Q: The target is the Gnk2-homologous domain of putative cysteine-rich receptor-like protein kinase 31 from Arabidopsis thaliana: LEPTHAVYNTMRFQGNLTAYTRTWDAFMNFMFTRVGQTRYLADISPRINQEPLSPDLIYALMQCIPGISSEDCETCLGKCVDDYQSCCNGFIGGVVNKPVCYFRWDGYKY

The starting design is a 64-residue minibinder: DIEVYRILQILRDRETGTRYYFTDKGILAIDPDGTSKFEPLSPAELRRELERFRGNPDKFEIVQ

In silico complex, binder last:
Amino acid sequence: LEPTHAVYNTMRFQGNLTAYTRTWDAFMNFMFTRVGQTRYLADISPRINQEPLSPDLIYALMQCIPGISSEDCETCLGKCVDDYQSCCNGFIGGVVNKPVCYFRWDGYKY
Amino acid sequence: DIEVYRILQILRDRETGTRYYFTDKGILAIDPDGTSKFEPLSPAELRRELERFRGNPDKFEIVQ
């Protein structure tokens, strides 16, 4: 099987890490409750509640390839976010890529 | 197993939407439908490929 590839931006979030983590956790829960229905979800977190200066948002995308079940899609994406916690926690952007799904996060929209 | 690489630059093909993550060990390409391919490359090969992409800004947009 193809390995998981995690690629990350080497810059960490420079603001209040507790606020970042709180926002991240809530945002991931929100996305997981919805992504199984669509197999594709791109969304923007609430503002990380400290300074209104850019970048204070998390831009995230979750996507599964066509043809897998909703259950398999959710399982794969859940593993992606778990892998983020082990390799890449706190970096402002990156991708966790698996054969049937991927999770992307960024500090900027593009 | 998880292969972890750091991003050097991200470019996007303006026509297809494919995102290219240039990393310290190769290029991860992800198409808009989510299909992907990782091509391991040496440092010299990476430098040459990055120069080639950067040299064609009409086709490749620098994302990060």

Where does it sit?

A: Its first strand pairs with the backbone of target Thr4, Ala6 and Tyr8. Other binder strands cover target Val7, Val95, Asn97 and Tyr102, and a loop reaches target Gln63. All structures and outcomes here are computed predictions, with no experimental measurement behind them.

Q: Each trial changes the current lead, initially the starting design. How does Ile30Met stack up against it?

A: Far behind in predicted binding. Ile30, on the binder's fourth strand, rests against target Val95 and Tyr102, whereas the methionine variant has no reliable bound pose. This hydrophobic patch may prefer a compact, branched side chain to a long, flexible one.

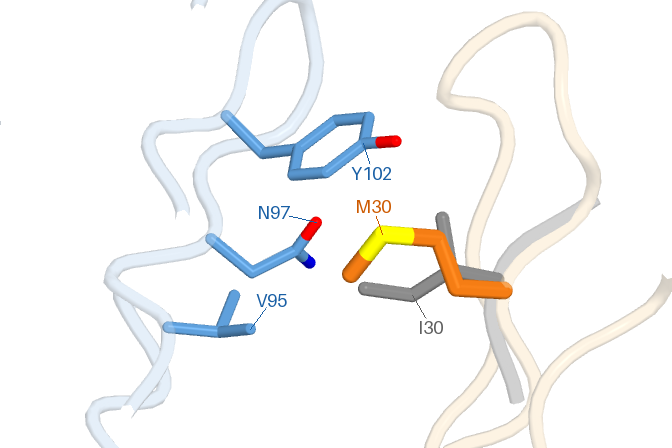
Ile30Met overlaid on the earlier pose, with the old side chain gray, the new one orange, and target Val95, Asn97 and Tyr102 blue. The close-ups each come from a single predicted structure, whose polar contacts are dashed; some don't hold up in repeat predictions, and the text doesn't count them.

Q: Does Tyr21Met compromise binding?

A: Yes, severely, by prediction. Tyr21, on the binder's third strand, covers target Val7 and Val95. With methionine the binder cannot be placed confidently, suggesting that hydrophobicity alone is insufficient here.

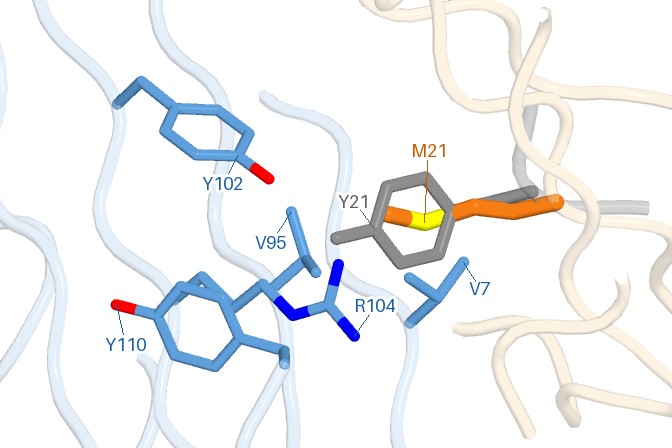
Tyr21Met with target Val7, Val95, Tyr102, Arg104 and Tyr110.

Q: Does Ile7Pro strengthen or weaken the complex?

A: It greatly weakens the modelled complex. Binder Ile7, in a loop, touches target Val7 and Tyr8 and shares a backbone hydrogen bond with the latter. Proline leaves the pose uncertain; its different shape, restricted backbone and missing amide hydrogen could each contribute.

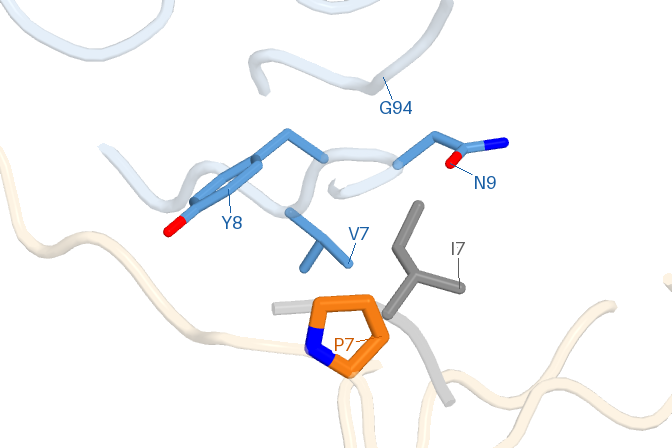
Ile7Pro with target Val7, Tyr8, Asn9 and Gly94.

Q: What does Gln64Glu do to the interaction?

A: It is predicted to loosen it sharply. The binder's last residue only grazes target Asn9, yet glutamate yields no dependable pose. The added negative charge might be unwelcome, but so faint a contact doesn't explain the loss.

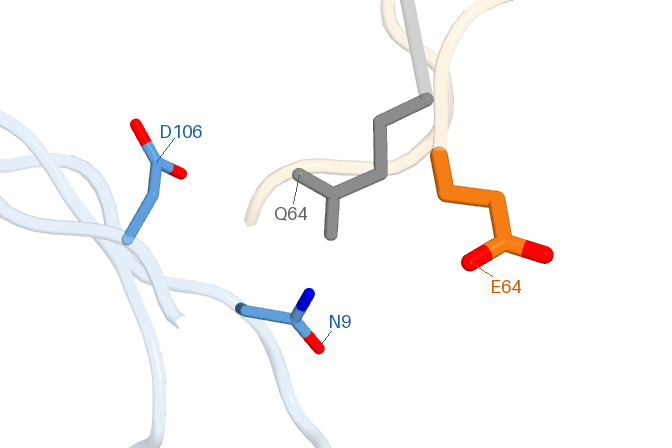
Gln64Glu with target Asn9 and Asp106.

Q: How does Gly34Tyr compare with the current lead?

A: Its computed binding is far poorer. Gly34, on the binder's fifth strand, just brushes target Gln63, Ile65 and Tyr102, and the variant has no convincing placement. A large ring may not fit, or the backbone may need glycine's freedom.

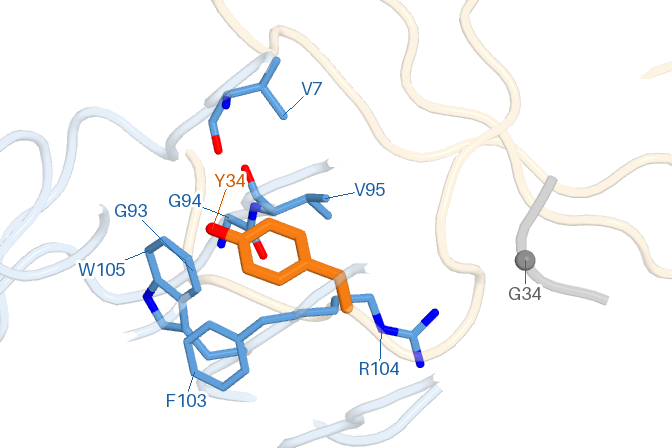
Gly34Tyr overlaid on the earlier pose, with target residues including Val7, Val95, Arg104 and Trp105.

Q: Is binding compromised by Leu28Ala?

A: Yes, the expected loss is large. Leu28, on the binder's fourth strand, lies against target Val7 and Asn97. Alanine gives no trustworthy pose, plausibly because a methyl group cannot reproduce leucine's fit.

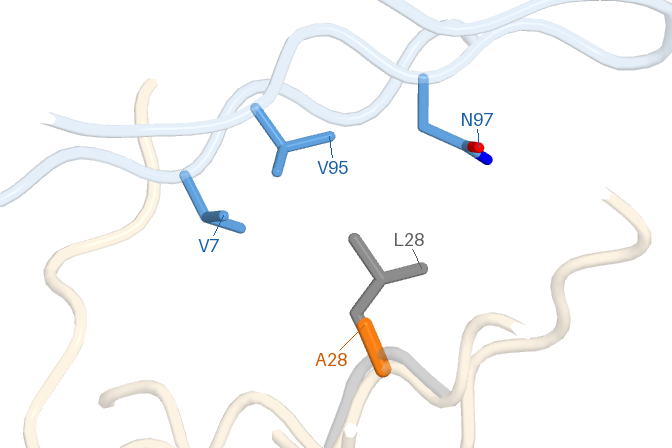
Leu28Ala overlaid on the earlier pose, with target Val7, Val95 and Asn97.

Q: Is the complex stronger or weaker with Arg19Ala?

A: Much weaker, as modelled. Arg19, on the binder's third strand, presses against target Arg104 despite their shared positive charge. Alanine removes that charge, but the pose becomes unreliable. Losing the side chain's bulk may outweigh any relief from repulsion.

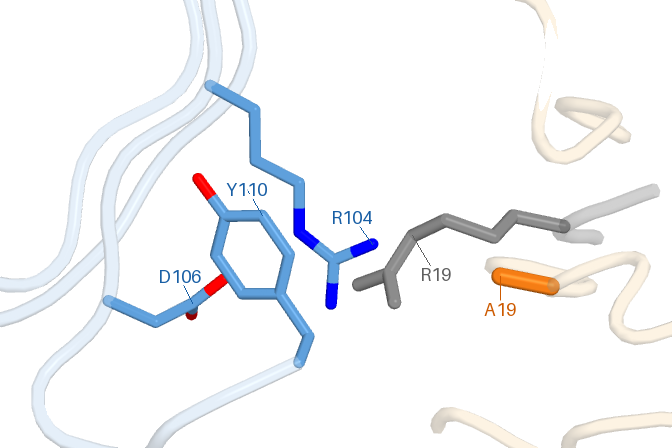
Arg19Ala with target Arg104, Asp106 and Tyr110.

Q: How does Ile2Met affect the interaction?

A: It tightens the predicted interaction, and this variant becomes the current lead. On the binder's first strand, methionine meets target Thr4, Ala6 and Asp83, just as isoleucine does. Elsewhere, binder Asp33 and Thr35 gain contact with target Pro66 and Ile65, respectively, while binder Tyr5 loses target His5. The flexible side chain may let the binder settle better, though its own contacts don't explain the gain.

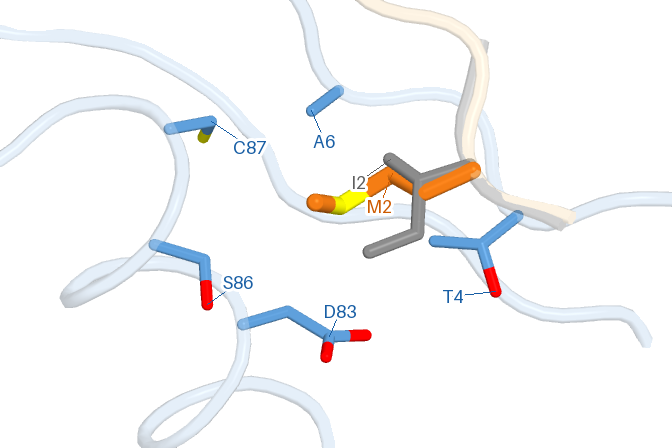
Ile2Met with target Thr4, Ala6, Asp83, Ser86 and Cys87.

Q: Where does Asp33Leu stand against that lead?

A: Behind it in predicted binding. This binder loop residue keeps its backbone hydrogen bond to target Gln63 but loses target Pro66, and binder Thr35 parts from target Ile65. Aspartate may support a loop shape that allows both contacts.

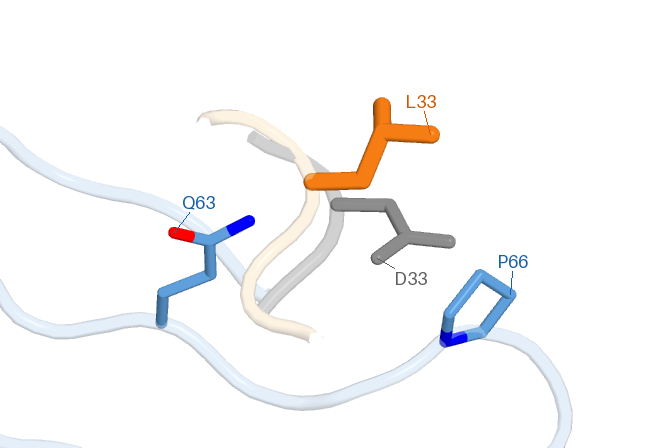
Asp33Leu with target Gln63 and Pro66.

Q: Does Tyr21Phe compromise binding?

A: Yes, predicted binding falls steeply. Phenylalanine retains the ring that covers target Val7 and Val95, yet no reliable pose emerges. With methionine also faring badly, tyrosine's hydroxyl appears important, although those packing contacts don't reveal why.

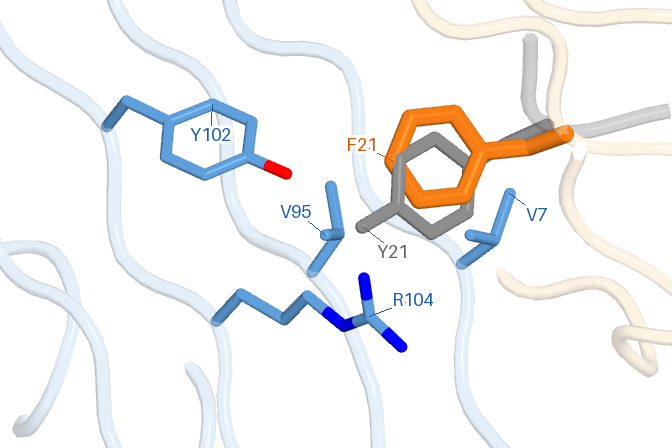
Tyr21Phe with target Val7, Val95, Tyr102 and Arg104.

Q: Does Ser36Gln strengthen or weaken the complex?

A: It weakens the computed complex greatly. Ser36, on the binder's fifth strand, hydrogen-bonds to target Asn97. Glutamine can form hydrogen bonds too, but leaves the placement uncertain, perhaps because it is too long for the space.

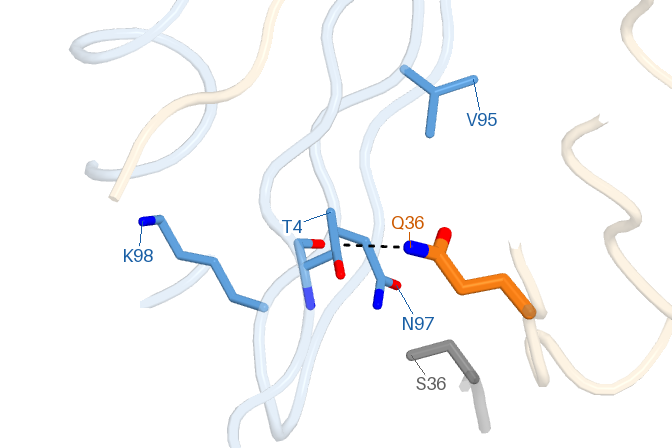
Ser36Gln with target Thr4, Val95, Asn97 and Lys98.

Q: What does Asp33Ala do to the interaction?

A: It loosens the modelled interaction. As with leucine, the backbone bond to target Gln63 survives, while the contact with target Pro66 and that between binder Thr35 and target Ile65 disappear. Small and large nonpolar replacements behave alike, which points to aspartate's polarity or loop preferences.

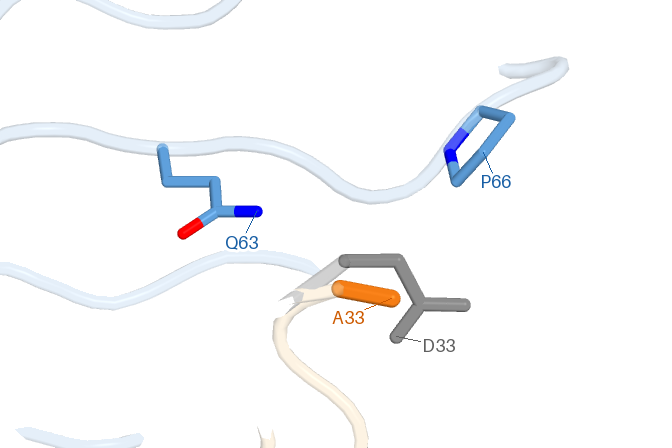
Asp33Ala with target Gln63 and Pro66.

Q: How does Val4Gly stack up?

A: Far behind the current lead, by prediction. Val4, on the binder's first strand, nestles against target Ala6, Tyr8 and Cys87. Glycine gives no dependable pose, probably because it removes that packing and makes the pairing strand floppier.

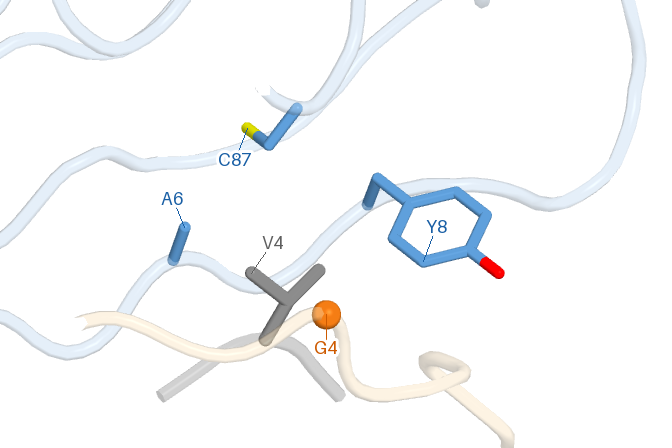
Val4Gly overlaid on the earlier pose, with target Ala6, Tyr8 and Cys87.

Q: Is binding compromised by Ile7Val?

A: Yes, heavily, in the prediction. Valine keeps the contacts with target Val7 and Tyr8, including the backbone bond. Binder Tyr5 regains target His5, and binder Glu3 loses target Pro3. Isoleucine's exact shape may matter, but these small shifts don't account for so large a drop.

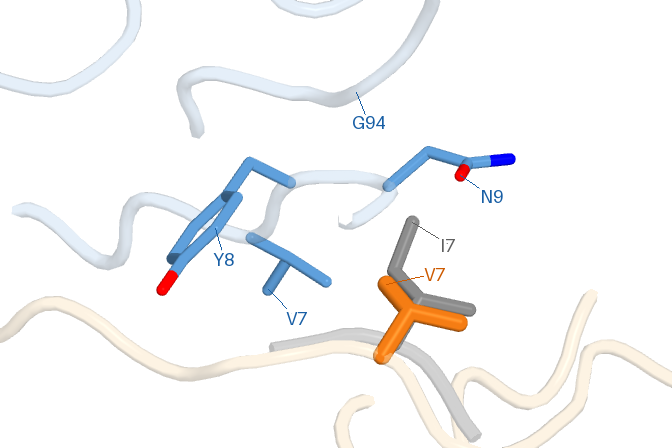
Ile7Val with target Val7, Tyr8, Asn9 and Gly94.

Q: Is the complex stronger or weaker with Tyr5Ser?

A: Stronger, as computed, so the change joins Ile2Met in the current lead. Serine gives up tyrosine's packing against target Val7 but preserves the backbone bonds to target Ala6 and Tyr8, and binder Glu3 picks up target His5. This first-strand position seems to work mainly through its backbone, and a smaller side chain may give its neighbours room.

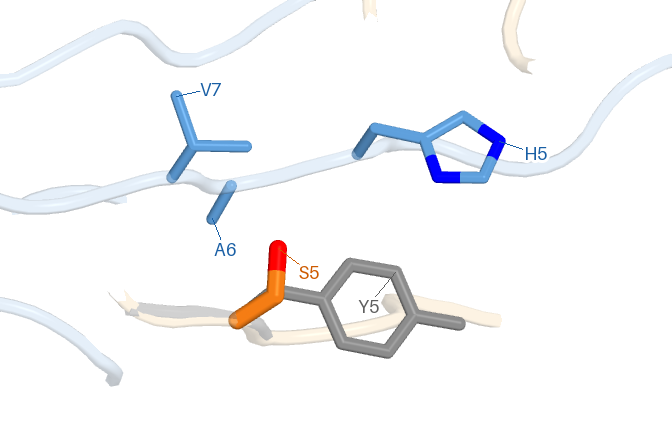
Tyr5Ser with target His5, Ala6 and Val7.

Q: How does Phe38Asn affect the interaction?

A: It is expected to loosen it. Phe38, on the binder's fifth strand, leans on target His5. Asparagine keeps that contact and adds a hydrogen bond, while binder Glu3 loses target Pro3. The new bond apparently cannot replace a broad aromatic surface against histidine.

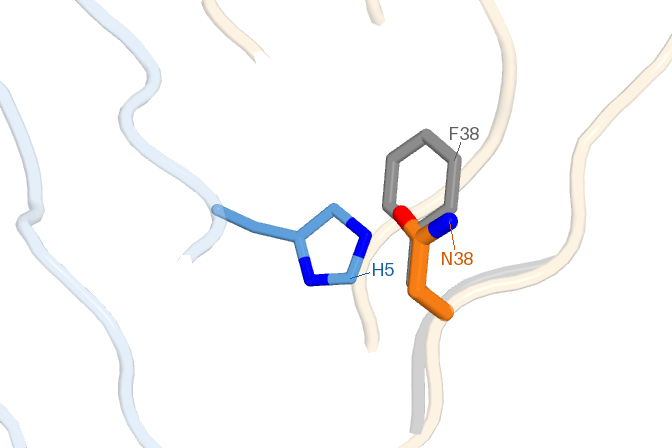
Phe38Asn with target His5.

Q: How does Arg19Ile compare with the current lead?

A: It comes out ahead in predicted binding and is carried forward. Isoleucine trades the like-charge encounter with target Arg104 for packing against target Tyr110. That tyrosine also gains packing and a hydrogen bond from binder Tyr21, and its backbone bonds to binder Arg12. Given alanine's result, the likely benefit is removing the charge while keeping hydrophobic bulk.

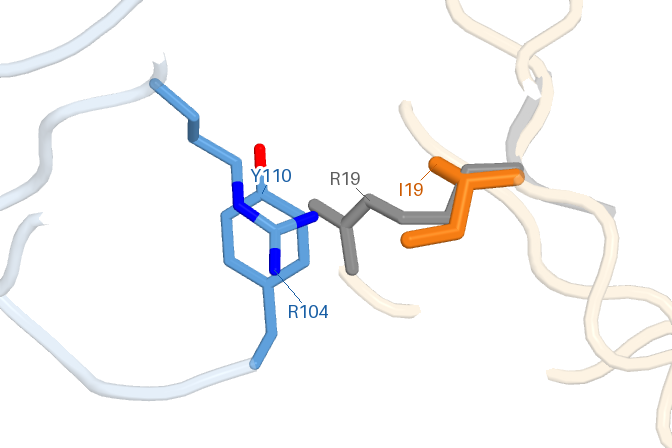
Arg19Ile with target Arg104 and Tyr110.

Q: Does Ser36Glu compromise binding?

A: Yes, the computed loss is large. In place of serine's hydrogen bond to target Asn97, there is no credible bound arrangement. Neutral glutamine also fares badly, so length is a likelier shared cause than charge.

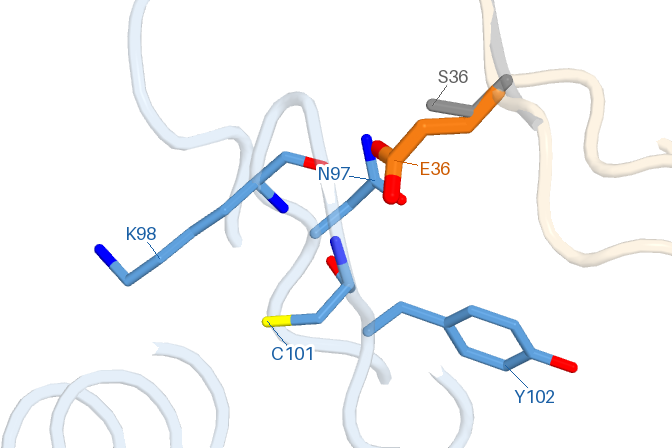
Ser36Glu overlaid on the earlier pose, with target Asn97, Lys98, Cys101 and Tyr102.

Q: Does Leu28Met strengthen or weaken the complex?

A: It greatly weakens the predicted complex. Methionine keeps target Val7 and Asn97 and also reaches target His5, but binder Ile19 and Tyr21 both lose their packing against target Tyr110. Together with alanine's result, this suggests that leucine's particular shape helps seat the sheet.

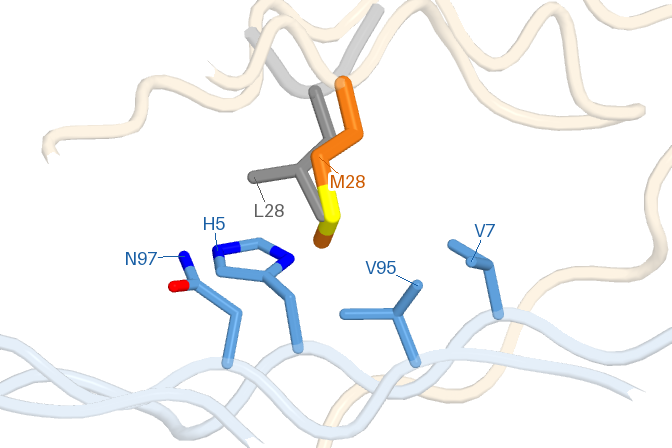
Leu28Met with target His5, Val7, Val95 and Asn97.

Q: Which design is best overall?

A: Ile2Met/Tyr5Ser/Arg19Ile, which has a confidently modelled interface and far better predicted binding than the start. Its sequence is: DMEVSRILQILRDRETGTIYYFTDKGILAIDPDGTSKFEPLSPAELRRELERFRGNPDKFEIVQ

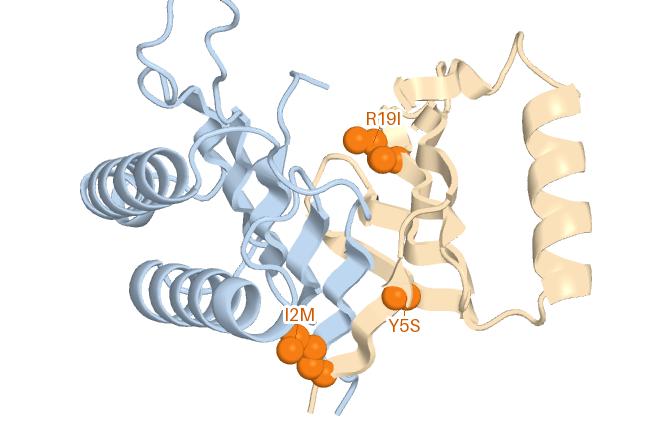
The final complex, with the target pale blue, the binder pale orange and the changed side chains as orange spheres.

Q: What does this target want from a binder?

A: The predictions favor a strand paired with the backbone of target Thr4, Ala6 and Tyr8. Along that stretch, binder Met2, Val4 and Ile7 supply hydrophobic packing, while a small serine suits position 5.

Across the sheet, they favor closely fitted side chains: binder Leu28 against target Val7 and Asn97, binder Ile30 against target Tyr102, and aromatic binder Phe38 against target His5. Binder position 19 does best with uncharged bulk against target Tyr110. Position 21 prefers tyrosine, which in the final model hydrogen-bonds to target Arg104 and Tyr110.

They also favor keeping the binder's small Gly34 and Ser36, its loop residue Asp33, and neutral Gln64, which ends up hydrogen-bonded to target Tyr108. They argue against stripping down packing side chains, enlarging positions 34 and 36, or assuming that a similar residue or an extra contact means a better fit.